User: The target is an Actinomycetes pyridoxamine 5'-phosphate oxidase N-terminal domain-containing protein.

Target sequence: MSTYRVDPGDPDAAYLAFWRERHLCTLTTLRADGSPHVVPVGVTYDPEARIARVITRSGSAKARHVRAAGDVGARVAVCQLEGARWATLEGLGRVYEDRERVAEAERRYAERYGRQPRPNPLRVVIEIELTGALGRG

Starting minibinder: ELEELIFALKNADDDEDELDMMRIMFEDFIERNASSGGANSPEVIIAKILYAYLEAKADRLQRKYAREARRR

Predicted complex (target, then binder):
């Protein structure tokens, strides 16, 4: 159990490299009834700030689920896997709409995925305040 | 691999950023499999058609959201 635990603020080099490679990720959010909602997303991971970011449109289901938790933050997780490699980041998600945070998320997305996200004036960012990390990169 | 991308496509019809992520994944799939000598395989052909569908869908959503934003 403990052999897969990672400090999200101080990952080893292989774990961090895995998050810098281009991979399809999932985001799990909870519906009002507690059931999981799991959808494909892009993720960027900033260990220094202990934040993971997901860009989405303002009206998406994932954004609604996170907003429903308010300022306390929604329990969320993101995961990616490739063969035997896997990594999960866990934490409290909050939706931000301000241009500065969204623009930073867009820049980080482009850095990881090699493409600017399509222009979307209704884009928001889910910032995940990281409380845990698991896996082996 | 292709089956997982098709599943993601079916669930992303209302979010441009999910569509963009899948577009990237379809491009990666096509590039790897065409480069290894499979350019005419059924999987690569299907992926190219789905990539074109994703492009059209993303264009429609981008125009929709641009109109909504102008009302604000």
């Amino acid at each position: 159990m403990s052999t897969y635990r990672v400090d999200p603020g101080d990952p080893d080099a292989a774990y961090l490299a895995f998050w810098r490679e281009r991979h399809l990720c999932t985001l799990t959010t909870l519906r009002a009834d507690g059931s999981p909602h799991v959808v494909p997303v892009g993720v960027t991971y900033d260990p220094e700030a202990r934040i993971a970011r997901v860009i989405t449109r303002s009206g998406s289901a994932k954004a609604r689920h996170v907003r429903a938790a308010g300022d306390v933050g929604a329990r969320v997780a993101v995961c990616q896997l490739e063969g035997a490699r896997w990594a999960t980041l866990e934490g409290l998600g909050r939706v931000y709409e301000d241009r500065e945070r969204v623009a930073e998320a867009e820049r980080r997305y482009a850095e990881r995925y090699g493409r600017q996200p399509r222009p979307n004036p209704l884009r928001v960012v889910i910032e995940i305040e990281l409380t845990g990390a698991l896996g082996r990169g | 691999e292709l089956e997982e991308l098709i599943f993601a496509l079916k669930n992303a019809d209302d979010d441009e950023d999910e569509l963009d992520m899948m577009r990237i994944m379809f491009e990666d799939f096509i590039e790897r499999n065409a480069s290894s000598g499979g350019a005419n395989s059924p999987e690569v052909i299907i992926a190219k058609i789905l990539y074109a569908y994703l492009e059209a869908k993303a264009d429609r959503l981008q125009r929709k959201y641009a109109r909504e934003a102008r009302r604000r």

Expert: Every structure and binding outcome here is predicted rather than measured.

User: What does M21D do?

Expert: Computed binding goes up. The binder's Met21, in helix 2, lies against target Leu24, Val41, Tyr109 and Tyr113. Aspartate instead hydrogen-bonds to Tyr109 and the Gly42 backbone, which probably repays the lost packing, though new salt bridges elsewhere may contribute. This variant becomes the template for further mutations.

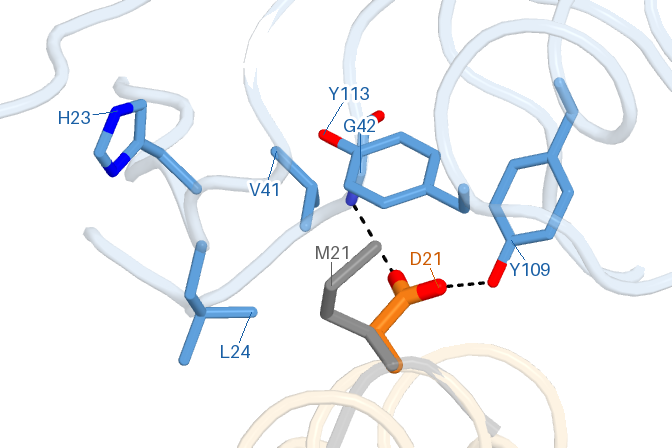
M21D, with the old side chain gray, the new one orange, and target residues including Gly42 and Tyr109 blue. These views use one predicted model apiece and draw its polar contacts as dashes; the description keeps to bonds found in a majority of the models.

User: And L19I?

Expert: Predicted binding is much weaker, so the template stays. The binder's Leu19 has no lasting target contact, yet the variant cannot be placed reliably. Contacts don't explain this; perhaps beta-branched isoleucine suits helix 2 poorly.

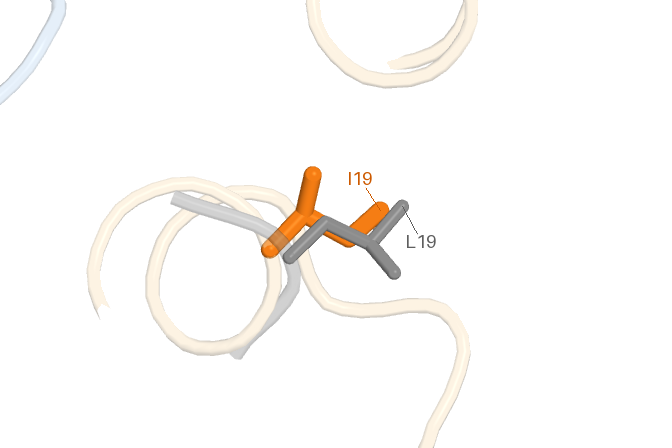
L19I, with no target residue near enough to draw.

User: What about E16Q with I24E?

Expert: The pair comes out far behind in the prediction, with no dependable binding arrangement. In the template, Glu16 pairs with target Arg57, while Ile24 rests against target Tyr109, Tyr113 and Arg115. Removing the salt bridge or putting charge against those rings could be responsible.

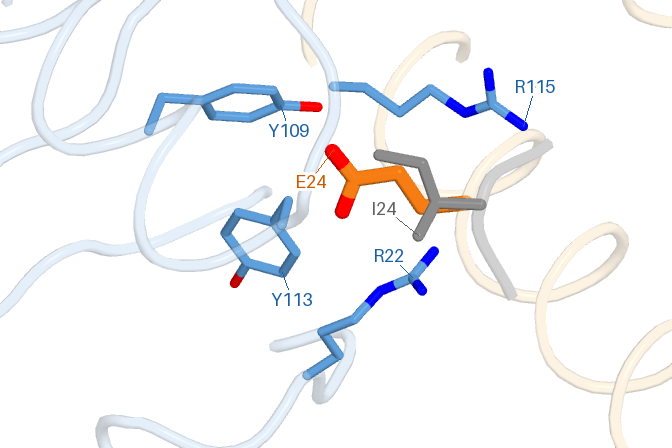
I24E laid onto the template's pose, near target Tyr109, Tyr113 and Arg115.

User: How does Y65D fare?

Expert: Predicted affinity decreases sharply. The binder's Tyr65, in helix 3, leans on target Arg57; with aspartate, the docking becomes uncertain. A nearby arginine is apparently not enough to make a short acid suitable here.

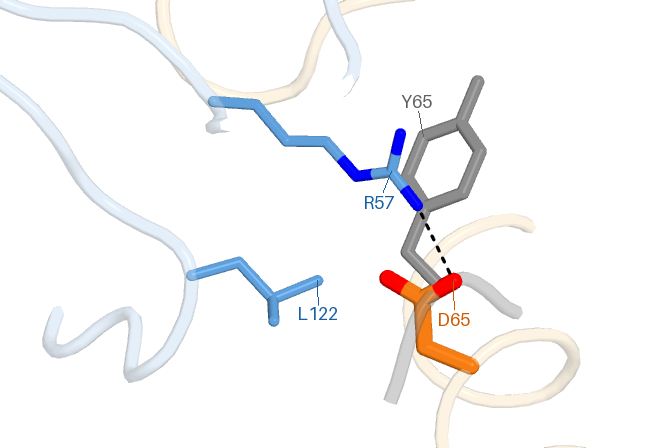
Y65D beside target Arg57 and Leu122.

User: E27D and R72Q together?

Expert: They are expected to help, and both enter the template. Binder position 27 keeps its salt bridge to target Arg115 using a shorter side chain, while position 72 has no steady partner before or after. The contacts leave the gain unexplained.

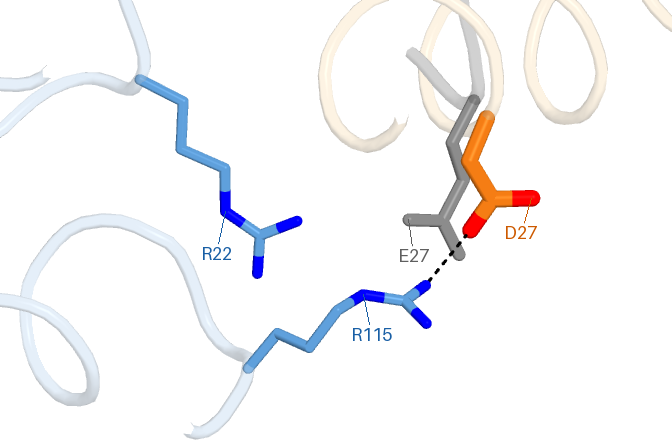
E27D with target Arg22 and Arg115.

User: What happens with N11R, E16L and D21F?

Expert: Predicted binding is stronger, and all three carry forward. Where binder Asn11 only grazes the target, Arg11 hydrogen-bonds to the target's Val38 backbone. Leu16 gives up the salt bridge to target Arg57 but lies against Arg118 and Asn120. Phe21 trades aspartate's hydrogen bonds for packing with target Leu24, Pro40, Val41, Gly42 and Tyr113. The ring plausibly fills this largely nonpolar patch, though no mutation can be credited alone.

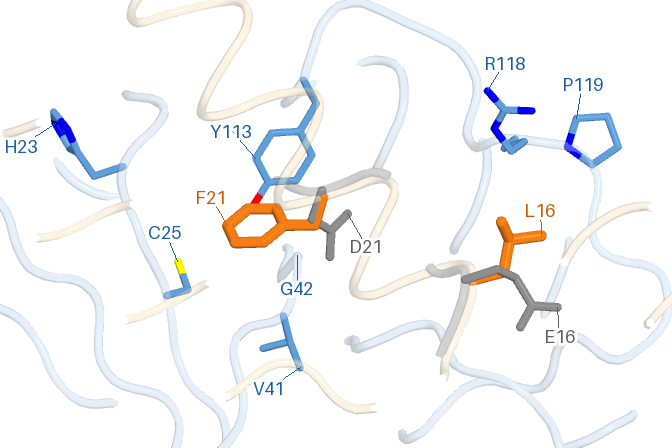
D21F and E16L among target residues including Val41, Gly42, Tyr113 and Arg118.

User: And E18F?

Expert: Computed binding goes down steeply. The binder's Glu18 touches target Val39 and forms a salt bridge with Lys62. Phenylalanine meets target Pro40 instead, apparently a poor exchange for the charge pair, so glutamate stays.

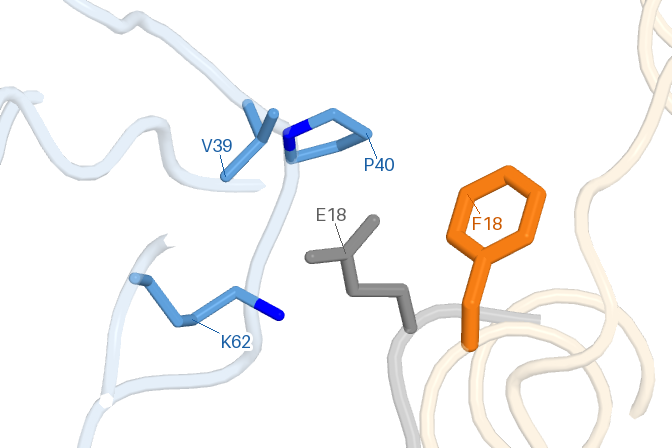
E18F near target Val39, Pro40 and Lys62.

User: What does D15E change?

Expert: Predicted affinity increases, making this the template. In the binder's loop, Asp15 hydrogen-bonds to target Thr56 and the Arg57 backbone and pairs with Lys62. Glutamate lies along target Arg57 and Ser60 and forms its salt bridge with Arg57. The extra methylene seems to bring a better partner within reach.

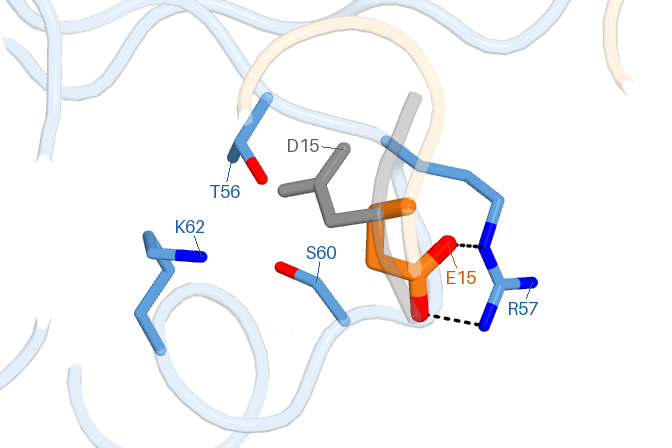
D15E with target Thr56, Arg57, Ser60 and Lys62.

User: How about E15D, E55H and Q62I?

Expert: This variant falls far behind in the prediction. Binder Asp15 returns to target Thr56 and Lys62, reversing the previous gain. His55 loses glutamate's salt bridge to target Arg118, and position 62 moves from target Pro119 to Arg118. The binder's Asp20 also loses its bridge to that arginine, so poorer charge pairing probably adds to the cost.

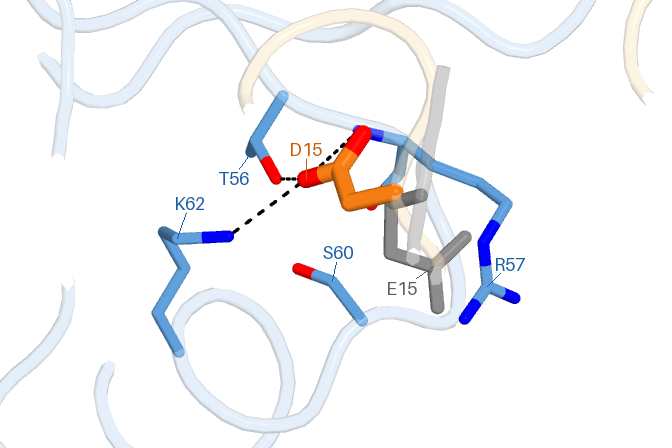
E15D beside target Thr56, Arg57, Ser60 and Lys62.

User: And R23I?

Expert: Computed binding is about level, and the template keeps Arg23. That residue sits near the like charge of target Arg118, whereas isoleucine just brushes Arg115 and Arg118. Removing the apparent repulsion brings no clear benefit.

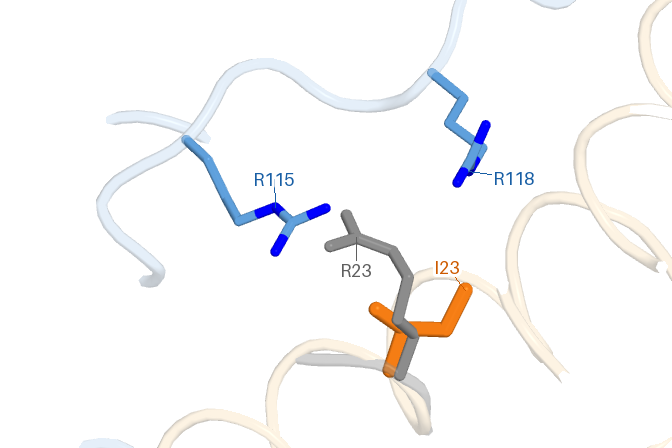
R23I near target Arg115 and Arg118.

User: What about E15F, L16V and F21I?

Expert: Together they are expected to hurt badly. Binder Phe15 still touches target Arg57 but cannot form the salt bridge, Val16 hardly reaches the target, and Ile21 lacks the ring's contacts with target Gly42 and Tyr113. The whole binder shifts, and any of these losses could contribute.

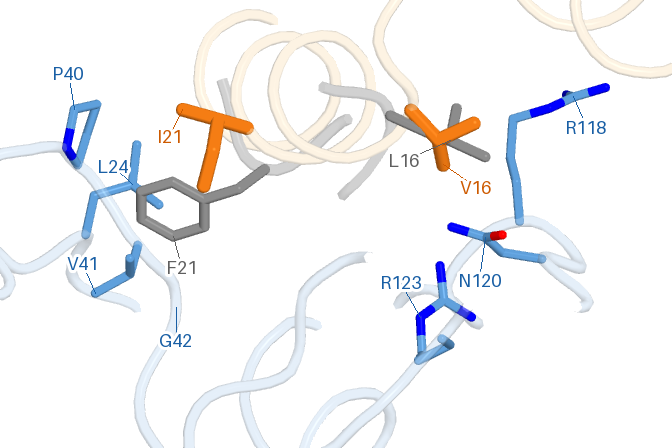
F21I and L16V with target residues including Leu24, Val41, Arg118 and Asn120.

User: D20W, A58E and Q62E?

Expert: Predicted binding is far weaker, with no trustworthy placement. The template's Asp20 pairs with target Arg118, its Ala58 sits against that same arginine, and its Gln62 touches target Pro119. Tryptophan removes a charge partner, and the larger side chains may crowd the arginine despite the added acids.

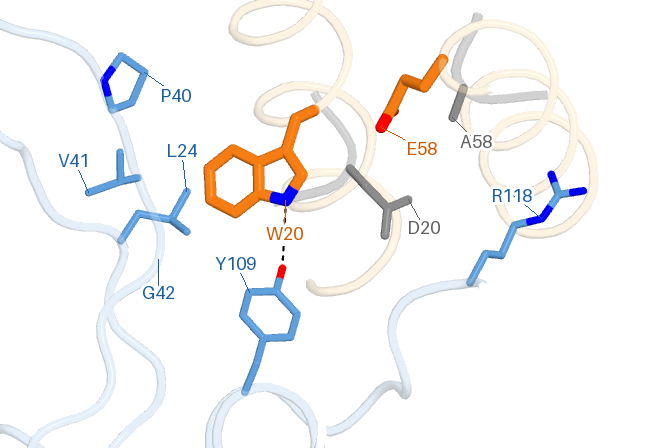
D20W and A58E with target residues including Tyr109 and Arg118.

User: What does Y65N do?

Expert: It comes out ahead in the prediction and joins the template. Binder Tyr65 now spreads across target Arg57, Asn120, Pro121 and Leu122; asparagine keeps the Leu122 contact and hydrogen-bonds to Asn120. Similarly sized aspartate fares badly on an earlier template, so the benefit may come from a neutral amide, which can donate hydrogen bonds as well as accept them.

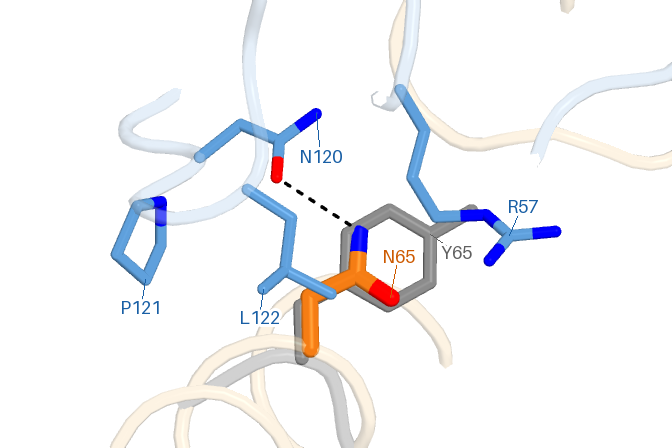
Y65N beside target Arg57, Asn120, Pro121 and Leu122.

User: And E15Y with L16H?

Expert: Predicted affinity decreases greatly, and the binder's position becomes unclear. The template's Glu15 pairs with target Arg57, and its Leu16 nestles against target Arg118 and Asn120. Tyrosine lacks the charge and histidine is more polar than leucine, but their effects cannot be separated.

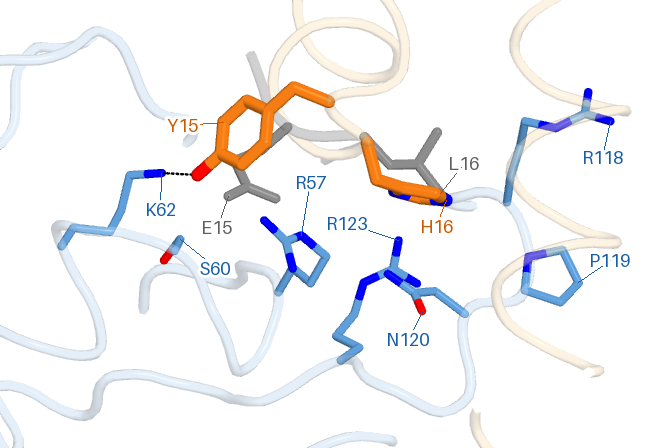
L16H and E15Y near target Arg57, Ser60, Arg118 and Asn120.

User: How does E18K fare?

Expert: Computed binding goes down heavily, leaving no convincing complex. Binder Glu18 hydrogen-bonds to target Thr56 and pairs with Lys62, which lysine would likely repel. Together with E18F, this suggests that the acid itself matters.

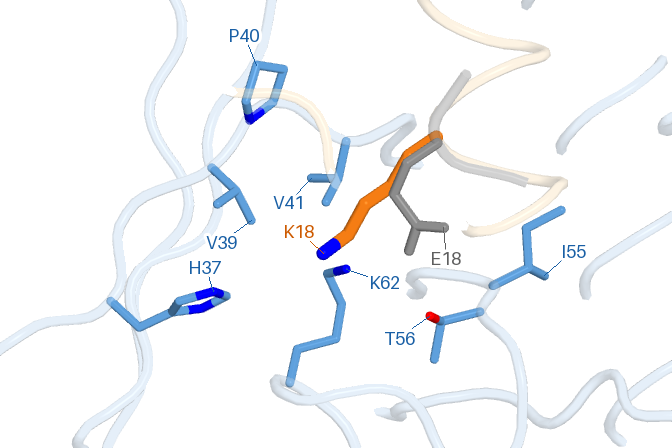
E18K laid onto the template's pose, with target residues including Thr56 and Lys62.

User: What about D20E, S36A and K48R?

Expert: Predicted binding is essentially unchanged, so the template stands. Binder Glu20 preserves aspartate's packing and salt bridge with target Arg118, while binder positions 36 and 48 make no consistent target contact either way.

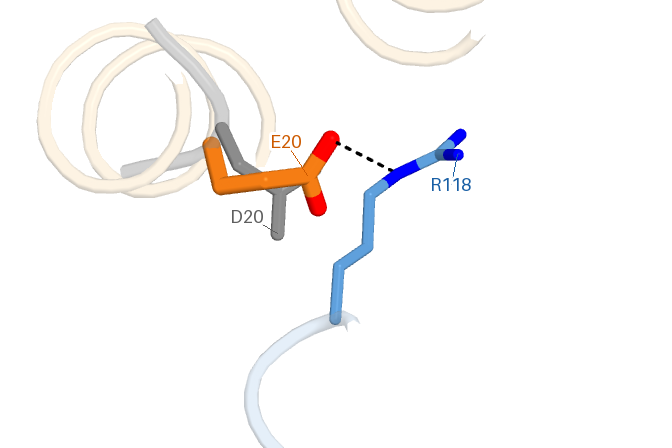
D20E beside target Arg118.

User: Which design is best overall, and what does this target want?

Expert: The best carries N11R, D15E, E16L, M21F, E27D, Y65N and R72Q relative to the start. Its predicted binding is far stronger, and its interface is modelled with confidence.

Final sequence: ELEELIFALKRADDELDELDFMRIMFDDFIERNASSGGANSPEVIIAKILYAYLEAKADRLQRKNAREARRQ

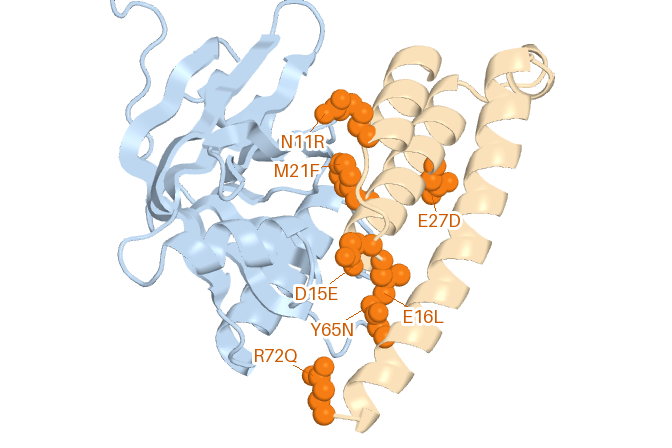
The final complex, target pale blue and binder pale orange, with side chains that differ from the start as orange spheres.

The predictions favor acids facing the target's positive charges, around a nonpolar center on binder helix 2. Single mutations support glutamate at binder positions 15 and 18, facing target Arg57 and Lys62. The modelled contacts also pair binder Asp17 with target Arg123, binder Asp20 and Asp59 with target Arg118, and binder Asp27, Asp28 and Glu31 with target Arg115. Either acid seems acceptable at 20.

For packing, they favor binder Phe21 against target Leu24, Val41 and Tyr113, flanked by the binder's Leu16 and Ile24, although that evidence comes from combined mutations. Binder position 65 does best with a small neutral amide beside target Asn120.

They disfavor replacing the acid at 18, isoleucine at 19 and aspartate at 65, along with combinations that strip acids from the target's arginines or shrink the binder's central nonpolar side chains.